A tryptophan, one of two lying close together in a β-strand, marks the site considered here on a C-type lysozyme inhibitor domain-containing protein from Pseudoalteromonas phenolica. The binder is a nanobody, numbered sequentially rather than by an antibody scheme. All structures and outcomes are computed predictions, not measurements.

The target sequence is: MKKLALTLALCLVSITSVQAKVVTCEDKIDSITVQPNNDVWIWFEYEDTAKLKANHSRRYELLGRAYIAMANKETVRFKIDNGELRSTKCHDLDTGFSTLIDIVN

The starting nanobody is: QVQLQESGGGLVQAGGSLRLSCAASGSTFGFFQMGWYRQAPGKQREFVAISAGGKAKYAGSVKGRFTISRDNAKNTVYLQMNSLEPEDTAVYYCNVLLLLVWYWGQGTQVTVSA

Predicted starting complex, target first:
Amino acid sequence: MKKLALTLALCLVSITSVQAKVVTCEDKIDSITVQPNNDVWIWFEYEDTAKLKANHSRRYELLGRAYIAMANKETVRFKIDNGELRSTKCHDLDTGFSTLIDIVN
Amino acid sequence: QVQLQESGGGLVQAGGSLRLSCAASGSTFGFFQMGWYRQAPGKQREFVAISAGGKAKYAGSVKGRFTISRDNAKNTVYLQMNSLEPEDTAVYYCNVLLLLVWYWGQGTQVTVSA
């Protein structure tokens, strides 16, 4: 079994596949609400929503950054996962579809 | 203990309107969030509308047709449903968030005939 070259190819393919499904967007935060399953929905001004999942490892850090950005009316750069979509878009099709991965600034 | 009672459901023809009410009792505190959810037969409960922080937010499928409002003096939240479609047929539940605890009503049936 070829190890080093095949391993690098598999790592590169995996990294590329993951990044191809993650979209970076910019918007202002209009509102933040909680769902009964404890997911936090972040409502954007032009985009629809992104869900900060209850089990996100950085949930409280990201929620704090979101509240500060909303209070200061700052444009945030954020990463979302649109799940089953083949193409990557910042505009969401339905409320509660996109999952928030990160707020990058 | 907070208790919620929905009312205003019923049978209506497509294109019609209904106004749902949800009266909360058992608390003198204002509610941080009040919302409406619905469950159609064989489907999971889904978000419809939410009132929080002076803002109203809607599911895409009802935006422009439904309006959430609240009367804090009566601890009551309303859902005005216009231009109803058969796909809006469901049991509608209200809920509130108070002191980190969720309270749910028992639901009211809305049936929209073609």

In the starting model, the target presents a strand running from Asp30 to Gln35, then Pro36 in a loop, with Trp41 and Trp43 nearby. The binder meets these with all three CDRs and with framework residues Tyr37, Phe47 and Trp104. Each mutant is compared with the parent sequence, meaning the best design up to that point.

Together, Q33L in CDR1, I50T in CDR2 and N95Y in CDR3 greatly weaken predicted binding. In the parent, the binder's Gln33 hydrogen-bonds to the backbone of target Val34, Ile50 packs against target Thr33, and Asn95 grazes target Pro36. The mutant cannot be placed reliably, and no single substitution can be blamed.

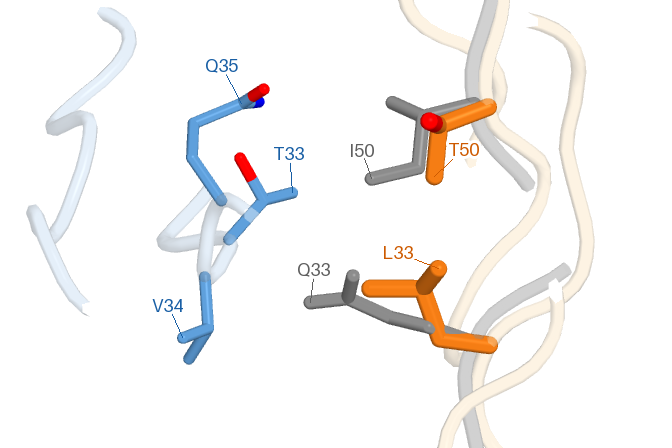
I50T and Q33L are overlaid on the parent pose near target Thr33, Val34 and Gln35, with old side chains gray, new ones orange and target residues blue. These views use one predicted model apiece and draw its polar contacts as dashes; only those that persist from model to model count as bonds in the text.

For modelled binding, K57F in CDR2 is harmful. The binder's Lys57 forms a salt bridge with target Asp30 and rests on Trp43. Phenylalanine keeps the tryptophan contact and adds packing on Ser31 and Thr33, but this apparently cannot repay the loss of a polar partner for the carboxylate.

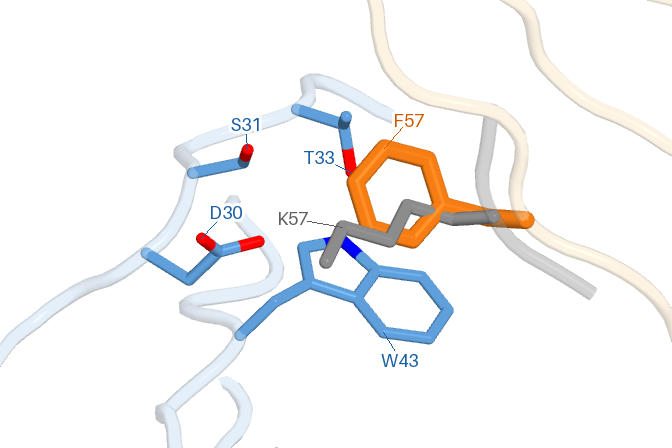
K57F is shown with target Asp30, Ser31, Thr33 and Trp43.

According to the prediction, the CDR2 mutant K57Y/Y58F binds about as well as the parent sequence, which is retained. Tyr57 packs against target Ser31 and Trp43 and hydrogen-bonds to Asp30, so its hydroxyl may supply what phenylalanine lacks. Binder residue 58 only brushes the target in either form.

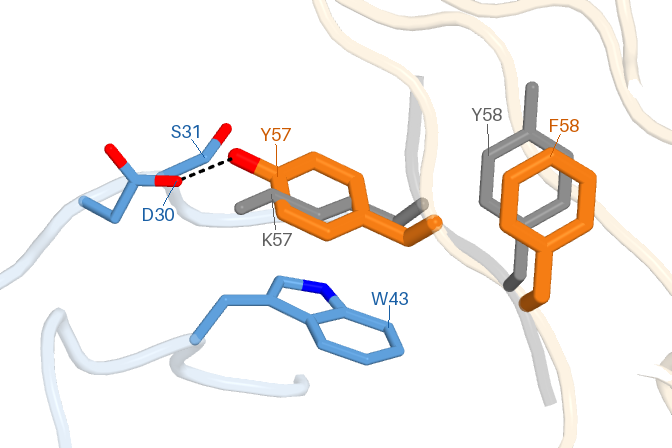
K57Y and Y58F are shown with target Asp30, Ser31 and Trp43.

On this prediction, I50V, A52Y and K57S, all in CDR2, would make binding weaker. The nanobody adopts a different pose, in which residue 50 leaves target Thr33 for Trp41, Trp43 and Phe97. Ser57 lies against target Phe97 with no link to Asp30. Tyr52, replacing an alanine that hardly reaches Thr33, takes over by hydrogen-bonding to Asp30 and packing on Ser31 and Trp43, but the rearranged interface seems a poorer fit.

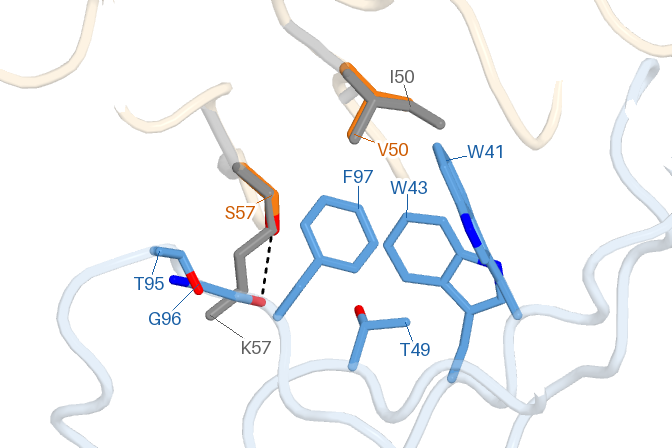
K57S and I50V are shown near target Trp41, Trp43 and Phe97, with the parent overlaid on the new pose.

Q33I alone, in CDR1, sharply weakens predicted binding, leaving no dependable pose. The parent's glutamine hydrogen-bonds to the backbone of target Val34. An amide suits the exposed polar groups of a strand, whereas an isoleucine side chain cannot bond to them, which probably explains the loss.

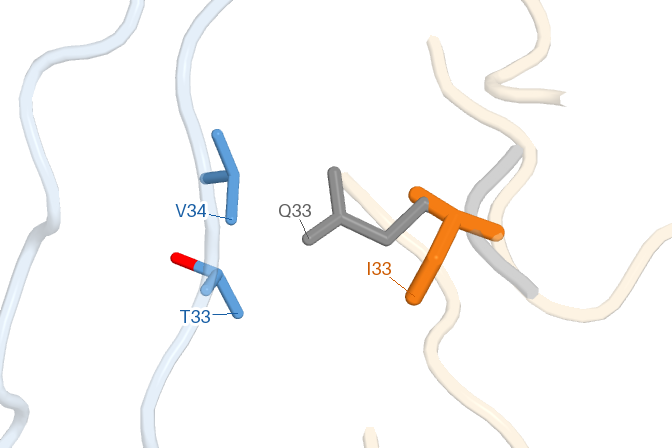
Q33I is overlaid on the parent pose beside target Thr33 and Val34.

The combination of I50R and A52N in CDR2 with N95D in CDR3 is very harmful to computed binding. No convincing complex emerges. Polar or charged groups replace the binder's Ile50 and Ala52 beside target Thr33, and an acid replaces Asn95 near target Pro36. The cost of burying charge is a plausible cause, though the three effects cannot be separated.

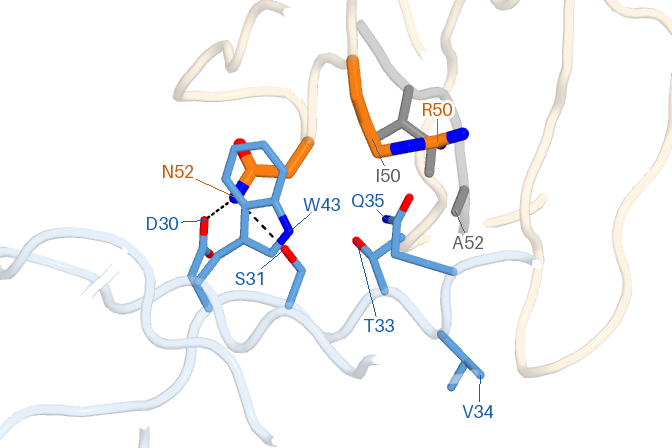
I50R and A52N are shown with target Asp30, Ser31, Thr33 and Trp43.

The K57H mutant is predicted to bind better and becomes the parent sequence. Histidine gives up the salt bridge to target Asp30, but hydrogen-bonds to Ser31 and still packs against Trp43. A positive charge therefore seems dispensable here, and a compact ring with polar nitrogens appears to suit both the hydroxyl and the indole.

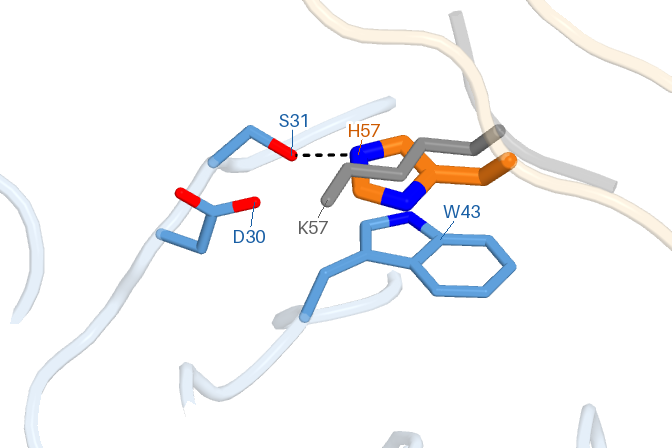
K57H is shown with target Asp30, Ser31 and Trp43.

Adding F32Y in CDR1, A52T in CDR2 and N95P in CDR3 would make modelled binding stronger, and all three are carried forward. Where the binder's Phe32 only skims target Ile32, tyrosine hydrogen-bonds to that residue's backbone. Thr52 lightly touches target Ser31 to Thr33, Pro95 remains marginal at Pro36, and His57 gains packing on Ser31. The new hydrogen bond is an attractive explanation, but its contribution is not isolated.

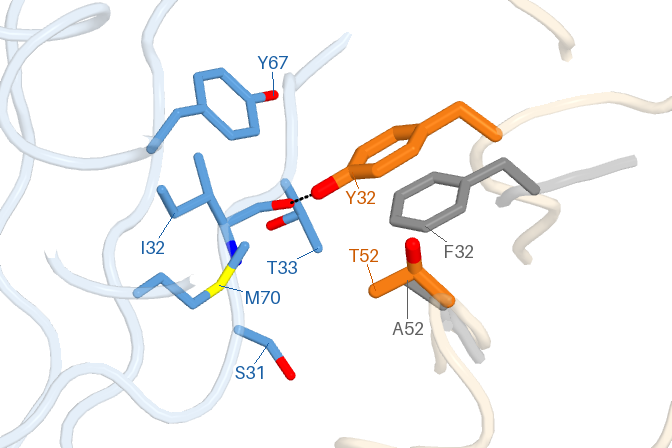
F32Y and A52T are shown with target Ser31, Ile32, Thr33, Tyr67 and Met70.

H57V in CDR2 with W102Y in CDR3 greatly weakens predicted binding. Valine loses the hydrogen bond to target Ser31 and packs on Trp41, Trp43 and Phe97. Tyr102 still covers target Val34 to Pro36, but trades the tryptophan's hydrogen bond to Asn38 for one to the Val34 backbone. The pose shifts: the binder's Gln33 bonds to target Thr33 instead of Val34, Phe47 leaves Trp43, and Ile50 leaves Thr33. Losing a polar anchor at each end may let the nanobody slide.

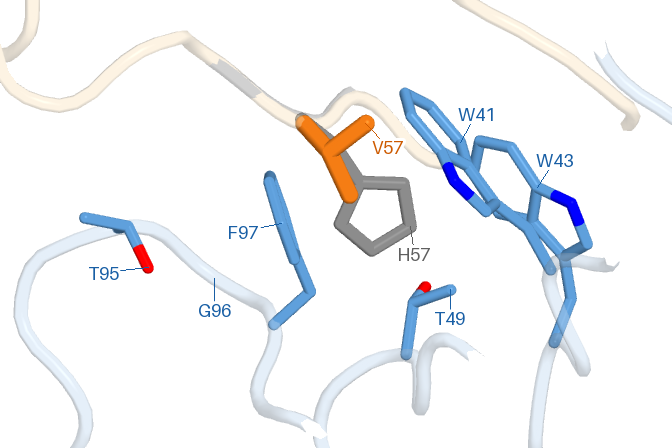
H57V is shown near target Trp41, Trp43 and Phe97, with the parent overlaid on the new pose.

For expected binding, Y32P in CDR1 with T52Y in CDR2 is severely harmful. Proline loses the hydrogen bond to the backbone of target Ile32 and makes no stable contact, and it may also distort the loop. Tyr52 packs on target Ser31 and Thr33 more than threonine does, yet the pair still fares poorly.

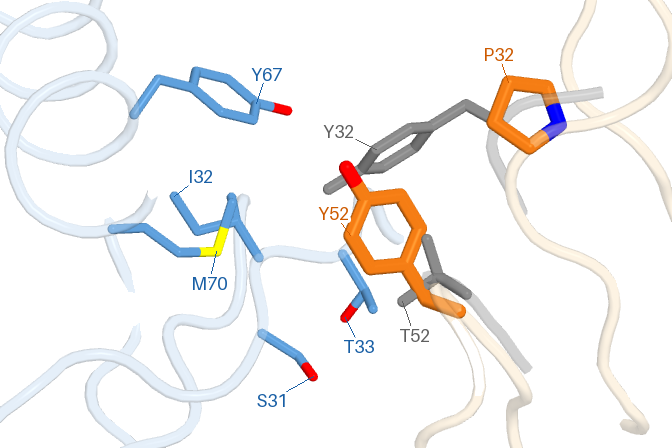
T52Y and Y32P are shown with target Ser31, Ile32 and Thr33.

According to the prediction, the CDR3 mutant P95M/L97Y/W102Q binds far worse than the parent sequence. Its position on the target is uncertain. In the parent, Pro95 grazes target Pro36, Leu97 packs on Val34, and Trp102 spans Val34 to Pro36 while bonding to Asn38. Glutamine lacks the indole's broad surface, and the other two substitutions may add crowding.

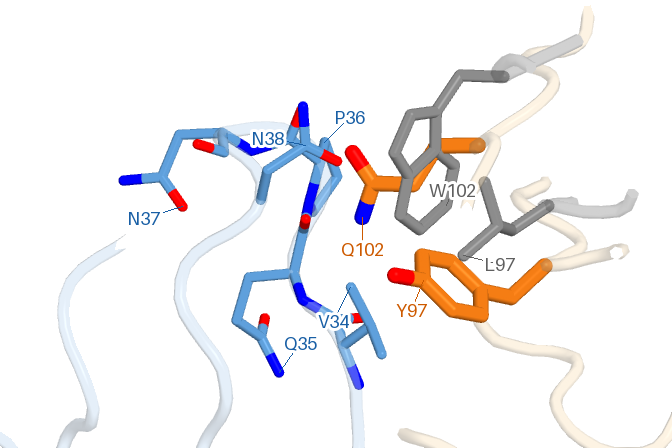
W102Q and L97Y are overlaid on the parent pose beside target Val34 to Asn38.

Y58F alone, in CDR2, would make essentially no difference to computed binding and is not kept. The binder's Tyr58 has no persistent target contact and phenylalanine scarcely reaches target Trp43, so the hydroxyl appears unimportant. Binder Tyr37 gains packing on target Gln35 without evident benefit.

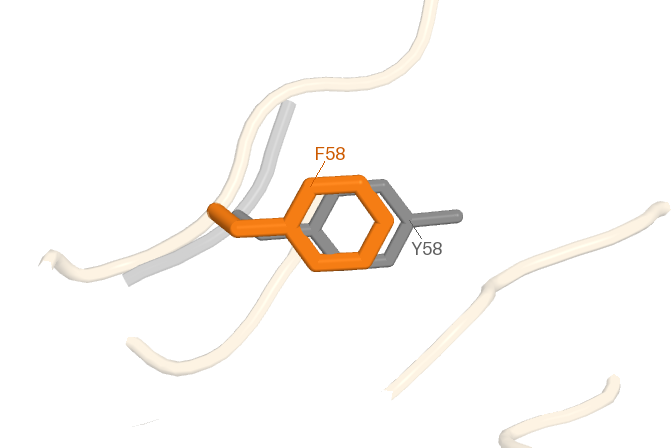
Y58F is shown with no target residue close enough to be drawn.

Y32D in CDR1 with H57I in CDR2 drastically weakens modelled binding, and no pose is well supported. Aspartate is probably too short to replace tyrosine at the backbone of target Ile32. Isoleucine can neither reproduce the histidine's hydrogen bond to target Ser31 nor offer a ring to Trp43. Either loss could contribute.

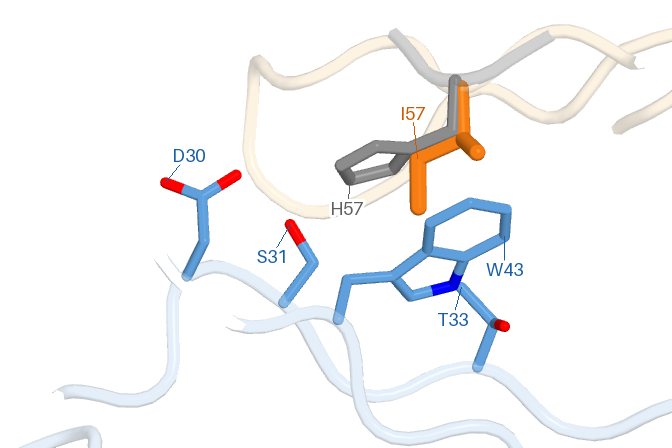
H57I is overlaid on the parent pose beside target Asp30, Ser31, Thr33 and Trp43.

For predicted binding, I50W and T52D in CDR2 with L97R in CDR3 are highly damaging. The model finds no trustworthy arrangement. The binder's Ile50 and Thr52 lie at target Thr33, and Leu97 at Val34. Tryptophan may be too bulky there, aspartate may be repelled by target Asp30, and arginine brings charge to a nonpolar contact.

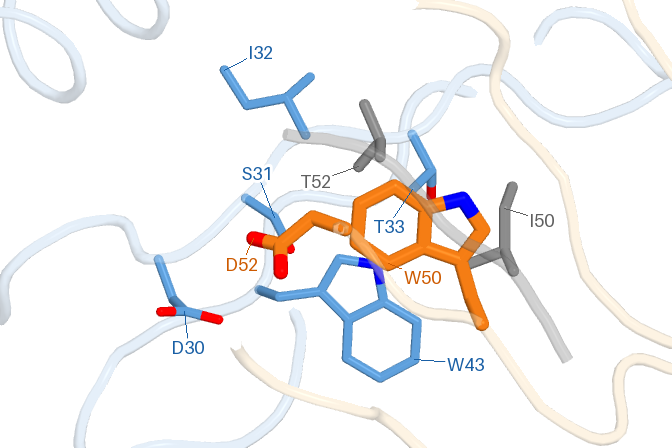
T52D and I50W are shown with target Asp30 to Thr33 and Trp43.

The mutant combining F29S in CDR1 with T52V in CDR2 is expected to bind better and becomes the parent sequence. Valine has a methyl in place of the threonine hydroxyl, and a glancing contact becomes packing against target Thr33. Binder residue 29 has no lasting target contact before or after. Valine thus offers the more visible explanation, though an indirect effect of serine is possible.

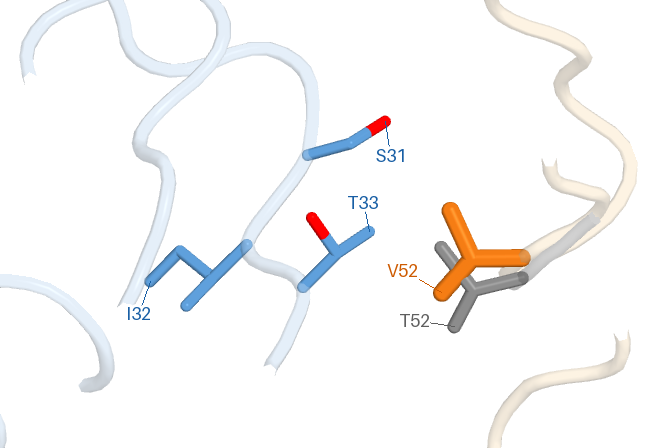
T52V is shown with target Ser31, Ile32 and Thr33.

On this prediction, Y32W and Q33F in CDR1 would make binding much weaker. No reliable pose remains. The binder's Tyr32 hydrogen-bonds to the backbone of target Ile32, while Gln33 bonds to that of Val34 and packs on Thr33 and Val34. The larger rings probably disrupt this pairing, consistent with the effect of Q33I.

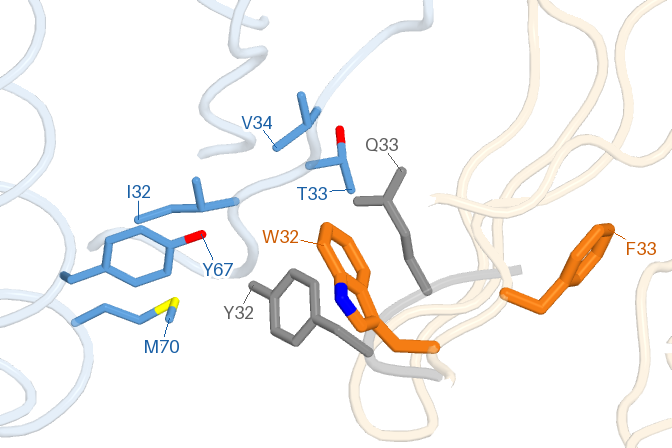
Q33F and Y32W are overlaid on the parent pose beside target Ile32, Thr33 and Val34.

The best design overall carries F29S, F32Y, A52V, K57H and N95P. It is predicted to bind far better than the starting nanobody, with a confidently modelled interface.

Its sequence is: QVQLQESGGGLVQAGGSLRLSCAASGSTSGFYQMGWYRQAPGKQREFVAISVGGKAHYAGSVKGRFTISRDNAKNTVYLQMNSLEPEDTAVYYCPVLLLLVWYWGQGTQVTVSA

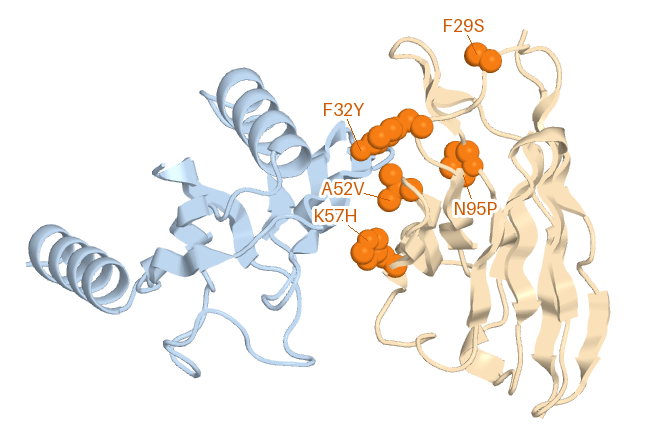
The final complex shows the target in pale blue, the binder in pale orange, and side chains that differ from the start as orange spheres.

The predictions favor a binder that hydrogen-bonds along the target's strand, with Tyr32 reaching the backbone of Ile32 and Gln33 that of Val34. At target Asp30 and Ser31, they favor a side chain at binder position 57 that can hydrogen-bond while packing on Trp43. Histidine does best, bonding to both residues in the final model, while binder Lys55 supplies a salt bridge to Asp30.

Around these polar anchors, the preferred design places modest aliphatic groups, Ile50 and Val52 on target Thr33 and Leu97 on target Val34. Binder Phe47 covers the two target tryptophans, and Tyr37, Trp102 and Trp104 gather around target Pro36, with Tyr37 bonding to Gln35 and Trp102 to Asn38. Binder position 58 accepts tyrosine or phenylalanine. The predictions argue against hydrophobic replacements for Gln33 and purely nonpolar side chains at 57. Less certainly, since these substitutions are only tried in combination, they also disfavor replacing Tyr32 or Trp102 and introducing bulk or charge at 50, 52 and 97.